# Side-chain changes at a nanobody–recombinase interface

The target is a resolvase/invertase-type recombinase catalytic domain-containing protein from Kitasatospora indigofera.

Target sequence: MLQEPPHLPVGRVSVALYVVTNDPTLAEALAEHCRRYAEAREWDVAVCAEDQLPEQPLDQRTGWNSVTAALSGGSASGIVTWTRSMVAATGDSWDQLAALVADRGAFLAAAALDTPDGRTHLAQ

Starting nanobody sequence: QVQLQESGGGLVQAGGSLRLSCVASGRISENDLLVWFRQAPGKERKFVAAIFKSKTSYAESVKGRFTISRDNAKNTVHLQMNSLKPEDTAVYYCHSIDFDEYEEYWGKGTQVTVSS

Co-folded model of the target and the binder:
Amino acid sequence: MLQEPPHLPVGRVSVALYVVTNDPTLAEALAEHCRRYAEAREWDVAVCAEDQLPEQPLDQRTGWNSVTAALSGGSASGIVTWTRSMVAATGDSWDQLAALVADRGAFLAAAALDTPDGRTHLAQ
Amino acid sequence: QVQLQESGGGLVQAGGSLRLSCVASGRISENDLLVWFRQAPGKERKFVAAIFKSKTSYAESVKGRFTISRDNAKNTVHLQMNSLKPEDTAVYYCHSIDFDEYEEYWGKGTQVTVSS
């Protein structure tokens, strides 16, 4: 399955990075992968947030609230998470979330799945 | 260039175990993020497990049943899969992210089939 291309705003794209894990060392590694995913696409990173409990509802997650605040405030027009399961329990809930984000003129991407070729050079 | 090669897949009855291996043609270091993904027929590729240094994370559906580990001396990452279920049937892919060289690699996958 090919991911649907996100709708991008005209001009410079800026994103919020978001990861969920209970370990700070792993969180740093996952966020760094998301950052390189954004950098390869020449996207700026406006905020990097994390949470630790994937079972917690999104609206109760402090890190997720920072991400949605960045979207509402206009500092980010996209969200880059690492895997879909960080924000969605099922494929259906991912599609619903992506649609809600798209209704606000932004996009939702999962960095771990969007490098389908065997090799990618990342910008420094 | 680094190449990743998975092995250890096959046909197993539900409740059984398999151990997957992924061998890298280049050196694996502590600064590599190593990941297993799986893809069931007609479905998207999904996260299974990750290891960075000594820290691990698992998809909820496999916690307590699967264990990811690494052997840097052999340039290998493993996935020990216990208590297998038909829902675990998929092609399993090894993925590496090298933070020192800014490179990522995917393996070709190994088929795991769990019969009921």
């Amino acid at each position: 399955m090919l991911q649907e291309p996100p709708h991008l705003p005209v001009g410079r794209v800026s994103v919020a990075l978001y990861v969920v894990t209970n370990d700070p060392t792993l969180a740093e590694a996952l966020a760094e992968h998301c950052r390189r995913y954004a950098e390869a696409r020449e996207w700026d990173v406006a905020v990097c947030a994390e949470d630790q409990l994937p079972e917690q509802p999104l609206d109760q997650r402090t890190g997720w609230n920072s991400v949605t605040a960045a979207l509402s405030g206009g500092s980010a027009s996209g969200i880059v998470t690492w895997t879909r399961s960080m924000v969605a329990a099922t494929g259906d809930s991912w599609d619903q979330l992506a649609a809600l984000v798209a209704d606000r003129g932004a996009f939702l991407a999962a960095a771990a799945l969007d490098t389908p070729d065997g090799r990618t050079h990342l910008a420094q | 260039q680094v190449q990743l090669q998975e092995s250890g897949g096959g046909l197993v009855q539900a409740g059984g175990s398999l151990r997957l291996s992924c061998v890298a043609s280049g050196r694996i270091s502590e600064n590599d993020l190593l990941v297993w993904f799986r893809q069931a027929p007609g479905k998207e590729r999904k996260f299974v497990a990750a290891i960075f240094k000594s820290k691990t994370s698992y998809a909820e559906s496999v916690k307590g049943r699967f264990t990811i580990s690494r052997d840097n001396a052999k340039n290998t990452v493993h996935l020990q899969m216990n208590s297998l279920k038909p829902e675990d049937t998929a092609v399993y892919y090894c993925h590496s992210i090298d933070f020192d060289e800014y490179e990522e690699y995917w393996g070709k996958g190994t088929q795991v089939t769990v019969s009921s």

All structures and effects on binding described here are predicted by computation, and none has been measured.

## CDR3 and the target helix carrying H33 and R36

The first variant makes the change H95N in the binder's CDR3 (numbering is sequential along each chain), where the histidine only grazes target H33. Against the reference, meaning the best design so far, the result is a large predicted loss. The complex can no longer be modelled with confidence. So faint a contact does not explain this, though H95 may help support the loop.

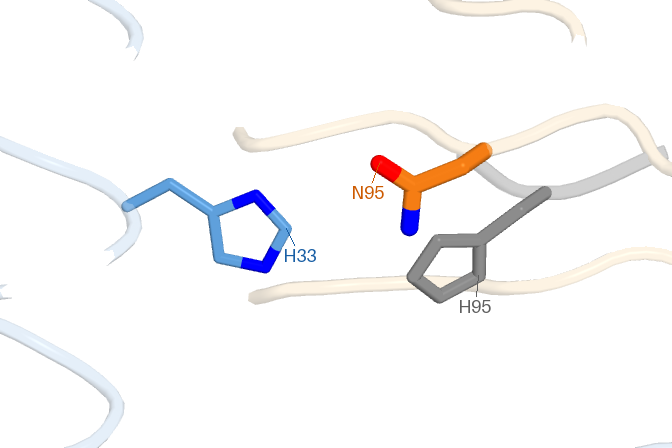
H95N near target H33, with the old side chain in gray, the new one in orange and the target in blue. Only one of the repeated predictions is pictured each time, with dashes for its possible hydrogen bonds; the text follows the consensus of the predictions, so the two can differ.

Y102T replaces a binder tyrosine that rests against target R36. The change is predicted to be tolerated, with essentially no effect, and the reference stays. Threonine also packs against R36, which suggests that the aromatic ring is dispensable.

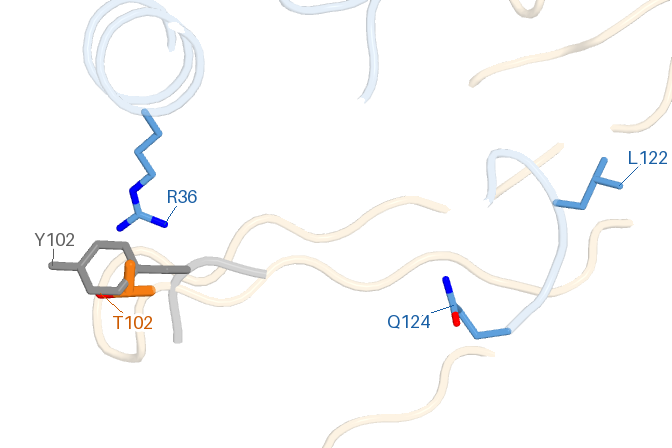
Y102T with target R36, L122 and Q124.

Binder I97 lies against target H33, and I97Y puts a ring in its place. This variant is inferior by the score. Tyrosine still reaches H33, but the binder shifts and its E104 loses a hydrogen bond to that histidine. The extra bulk probably disturbs the way the two side chains share H33.

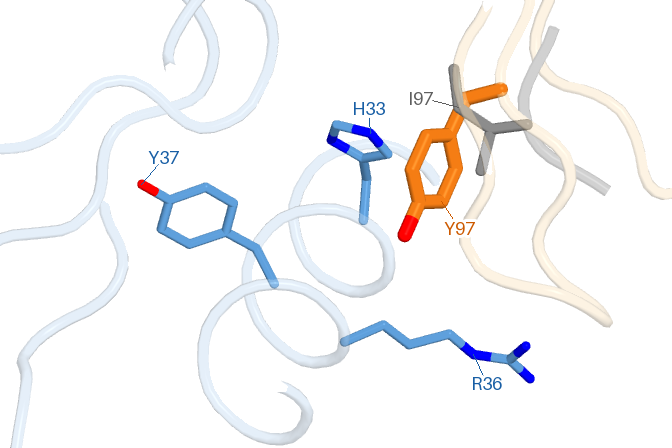
I97Y with target H33, R36 and Y37.

## CDR1 and target W82

L33Y exchanges a binder leucine that touches target L30 and W82. It is predicted to be severely damaging, and no reliable binding arrangement emerges. Leucine plausibly fits this nonpolar surface in a way that a longer, rigid side chain with a hydroxyl cannot.

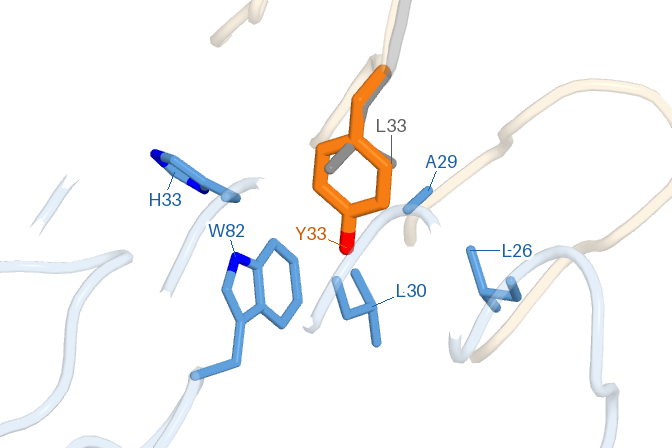
L33Y laid onto the earlier design's pose, with target L26, A29, L30, H33 and W82.

Nearby, V35D places a carboxylate where the binder's valine meets target W82. This is predicted to destabilize the complex greatly. The binder's placement becomes uncertain, perhaps because a close nonpolar fit is lost and burying a charge is costly.

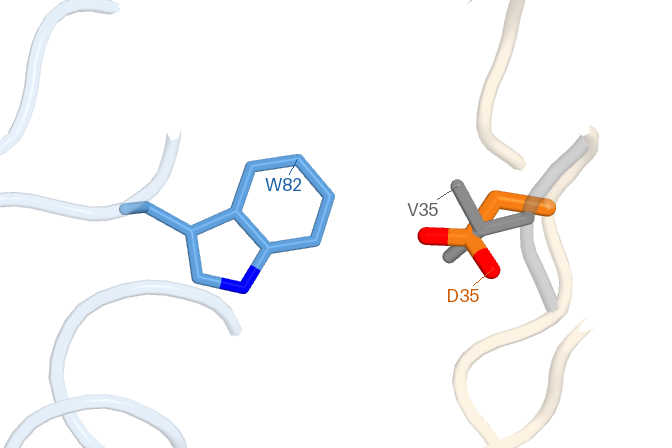
V35D laid onto the earlier design's pose, beside target W82.

## The C-terminal side of CDR3

Binder E104 both packs against target H33 and forms a hydrogen bond with it. Shortening it through E104S is expected to hurt badly. No dependable model of the complex results. Serine has no charge and probably lacks the reach to keep the bond.

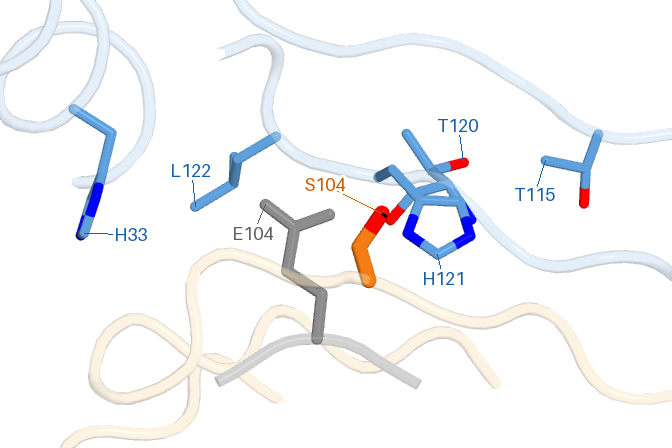
E104S with target H33, T115, T120, H121 and L122.

Y102M swaps the binder tyrosine lying on target R36 for a flexible, nonpolar chain. The predicted loss is large, and the binder has no well-defined position on the target. Since threonine is tolerated, removing the ring is unlikely to be the cause. A polar group, which tyrosine and threonine share, may matter beside the arginine.

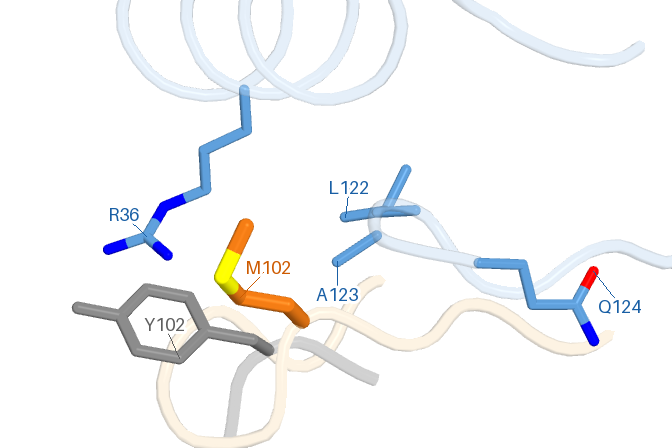
Y102M with target R36, L122, A123 and Q124.

Y102D replaces that same tyrosine on target R36 with a short acid. This change is predicted to be advantageous, and the variant becomes the reference. The binder shifts, and D102 keeps the packing against R36 while adding a salt bridge to it. Charge pairing is the likely benefit, which fits the series: nonpolar methionine fares worst, the two hydroxyl-bearing residues fall in between, and the acid leads.

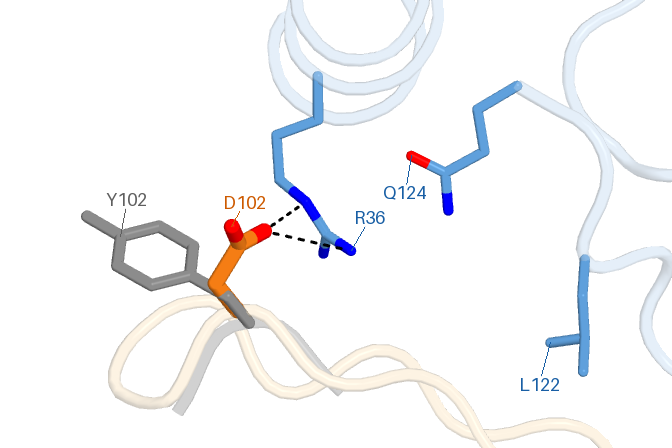
Y102D with target R36, L122 and Q124.

## Along the helix from target T25 to R36

With Y102D carried forward, K53F alters a CDR2 lysine that just brushes target T25. The variant is inferior to the reference by the score. Phenylalanine finds no lasting partner on the target, and binder F37 loses its contact with target A112. The ring may simply face solvent, where lysine is better suited, although the local contacts do not explain the distant effect.

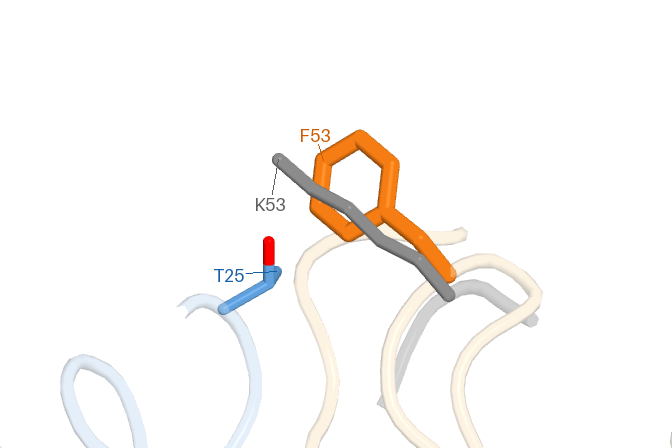
K53F beside target T25.

Binder F99, in CDR3, lies across target A29, E32, H33 and R36, and F99Y adds one hydroxyl to its ring. The change is predicted to be highly damaging, leaving no trustworthy bound structure. Those four target residues form one face of a helix, and a ring fitted closely against them may have neither room nor a partner for a polar tip.

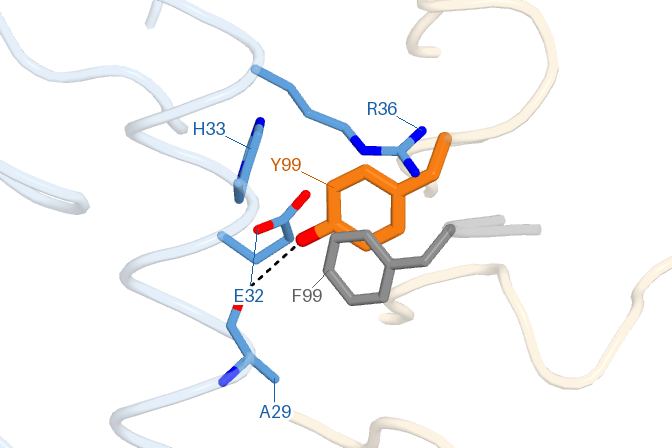
F99Y with target A29, E32, H33 and R36.

## Around the rings of target W82 and H33

V35W puts the largest side chain in place of the binder valine on target W82. A large predicted loss follows, and the model settles on no clear way of binding. Crowding is a likely cause.

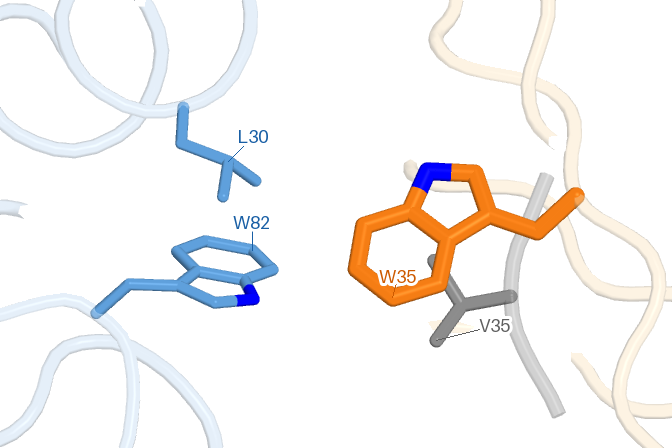
V35W with target L30 and W82.

E104S is now made alongside D102, again removing the binder glutamate that packs and hydrogen-bonds with target H33. It is predicted to destabilize the complex sharply, as before, and the bound arrangement is again uncertain. The salt bridge from D102 apparently cannot stand in for what E104 supplies.

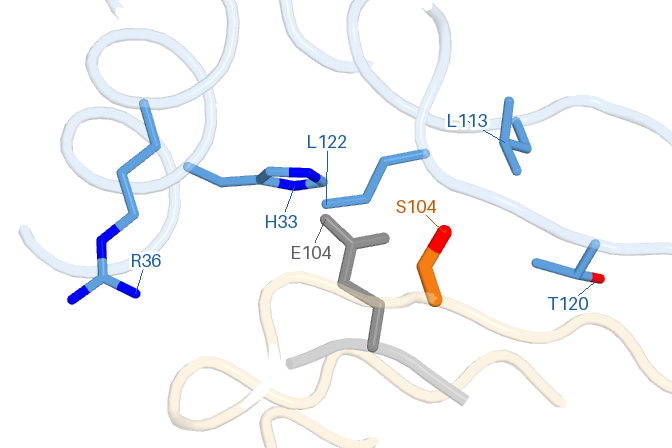
E104S with target H33, R36, L113, T120 and L122.

V35M offers target W82 a longer, flexible nonpolar chain instead of the binder's valine. This variant is far inferior by the score and cannot be placed reliably on the target. Aspartate, tryptophan and methionine all fare poorly here, so the position seems to need a compact shape as well as nonpolar character.

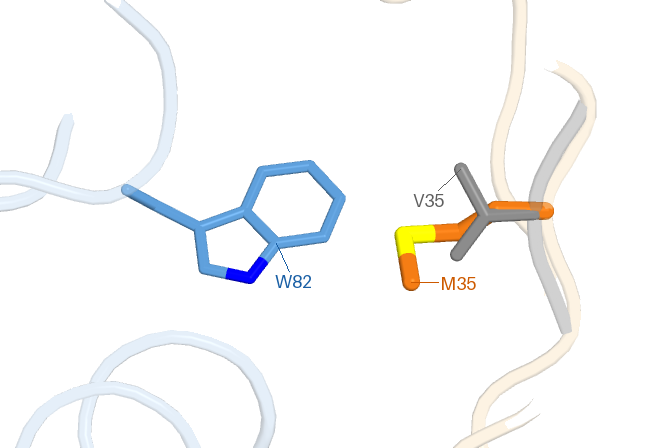
V35M laid onto the earlier design's pose, next to target W82.

In CDR2, A50P changes an alanine that makes only glancing contact with target W82. The result is a predicted gain, and A50P joins Y102D in the reference. Proline packs against both L26 and W82 of the target. Its ring probably fills space that the methyl group leaves empty, and it may also stiffen the backbone.

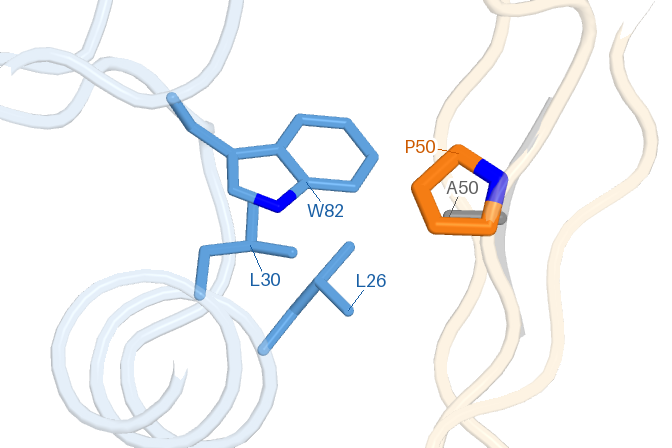
A50P with target L26, L30 and W82.

In this reference, binder E104 hydrogen-bonds to target H33 and leans on target L122. E104N, which substitutes a shorter, neutral amide, is expected to hurt and is not kept. Asparagine scarcely reaches H33, and the hydrogen bond is gone. Together with the serine variants, this suggests a need for glutamate's length, its charge or both.

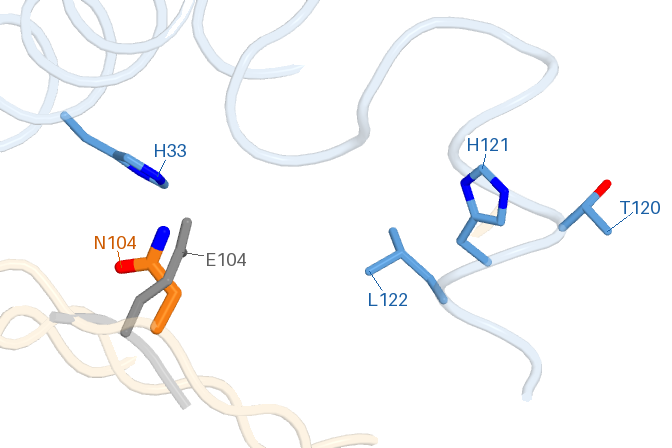
E104N with target H33, T120, H121 and L122.

## CDR2 and the target segment from V20 to L26

S57Y enlarges a binder serine that lightly touches target T21 and L26. The change is predicted to stabilize the complex and is carried forward. Tyrosine spreads over target V20, T21, N22 and L26. The likely explanation is that this site has room for a ring, which covers surface largely beyond the reach of serine.

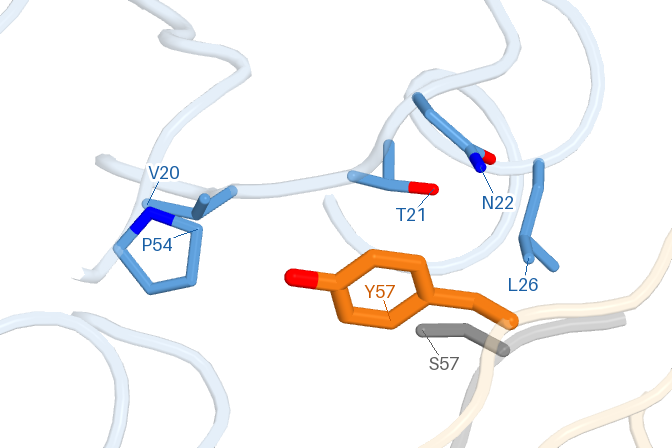
S57Y with target V20, T21, N22, L26 and P54.

## The interface as a whole

The best design combines A50P, S57Y and Y102D. It is far superior to the starting nanobody by the score, and its interface is predicted with confidence.

Final nanobody sequence: QVQLQESGGGLVQAGGSLRLSCVASGRISENDLLVWFRQAPGKERKFVAPIFKSKTYYAESVKGRFTISRDNAKNTVHLQMNSLKPEDTAVYYCHSIDFDEDEEYWGKGTQVTVSS

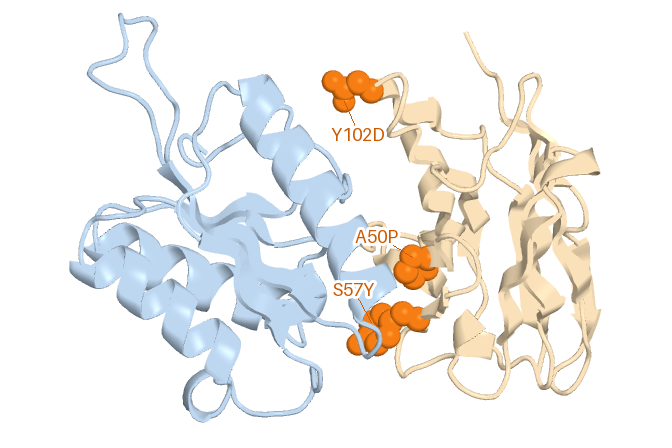
The final complex, with the target in pale blue, the binder in pale orange and the side chains that differ from the start as orange spheres.

On the target's nonpolar patch of L26, L30 and W82, the predictions favor closely fitting aliphatic side chains: leucine at binder position 33, valine at 35 and proline at 50. Binder F37 and F47 also pack against W82, though neither is varied. Beside this patch, a tyrosine at 57 is preferred to serine for covering target V20 to N22.

Along the target helix, they favor phenylalanine at binder position 99, isoleucine at 97, a glutamate at 104 to bond with target H33, and an aspartate at 102 to pair with target R36. Binder H95 is best retained despite its minimal contact. Two further modelled salt bridges, from binder E44 to target R84 and from binder K55 to target D23, remain untested.

The predictions argue against added bulk at binder positions 33, 35 and 97, an acid at 35, and a hydroxyl on the ring at 99. They also disfavor phenylalanine at 53, methionine at 102, and shorter neutral residues at 104. Enlarging a side chain looks most promising where a small residue faces target surface that it does not quite reach.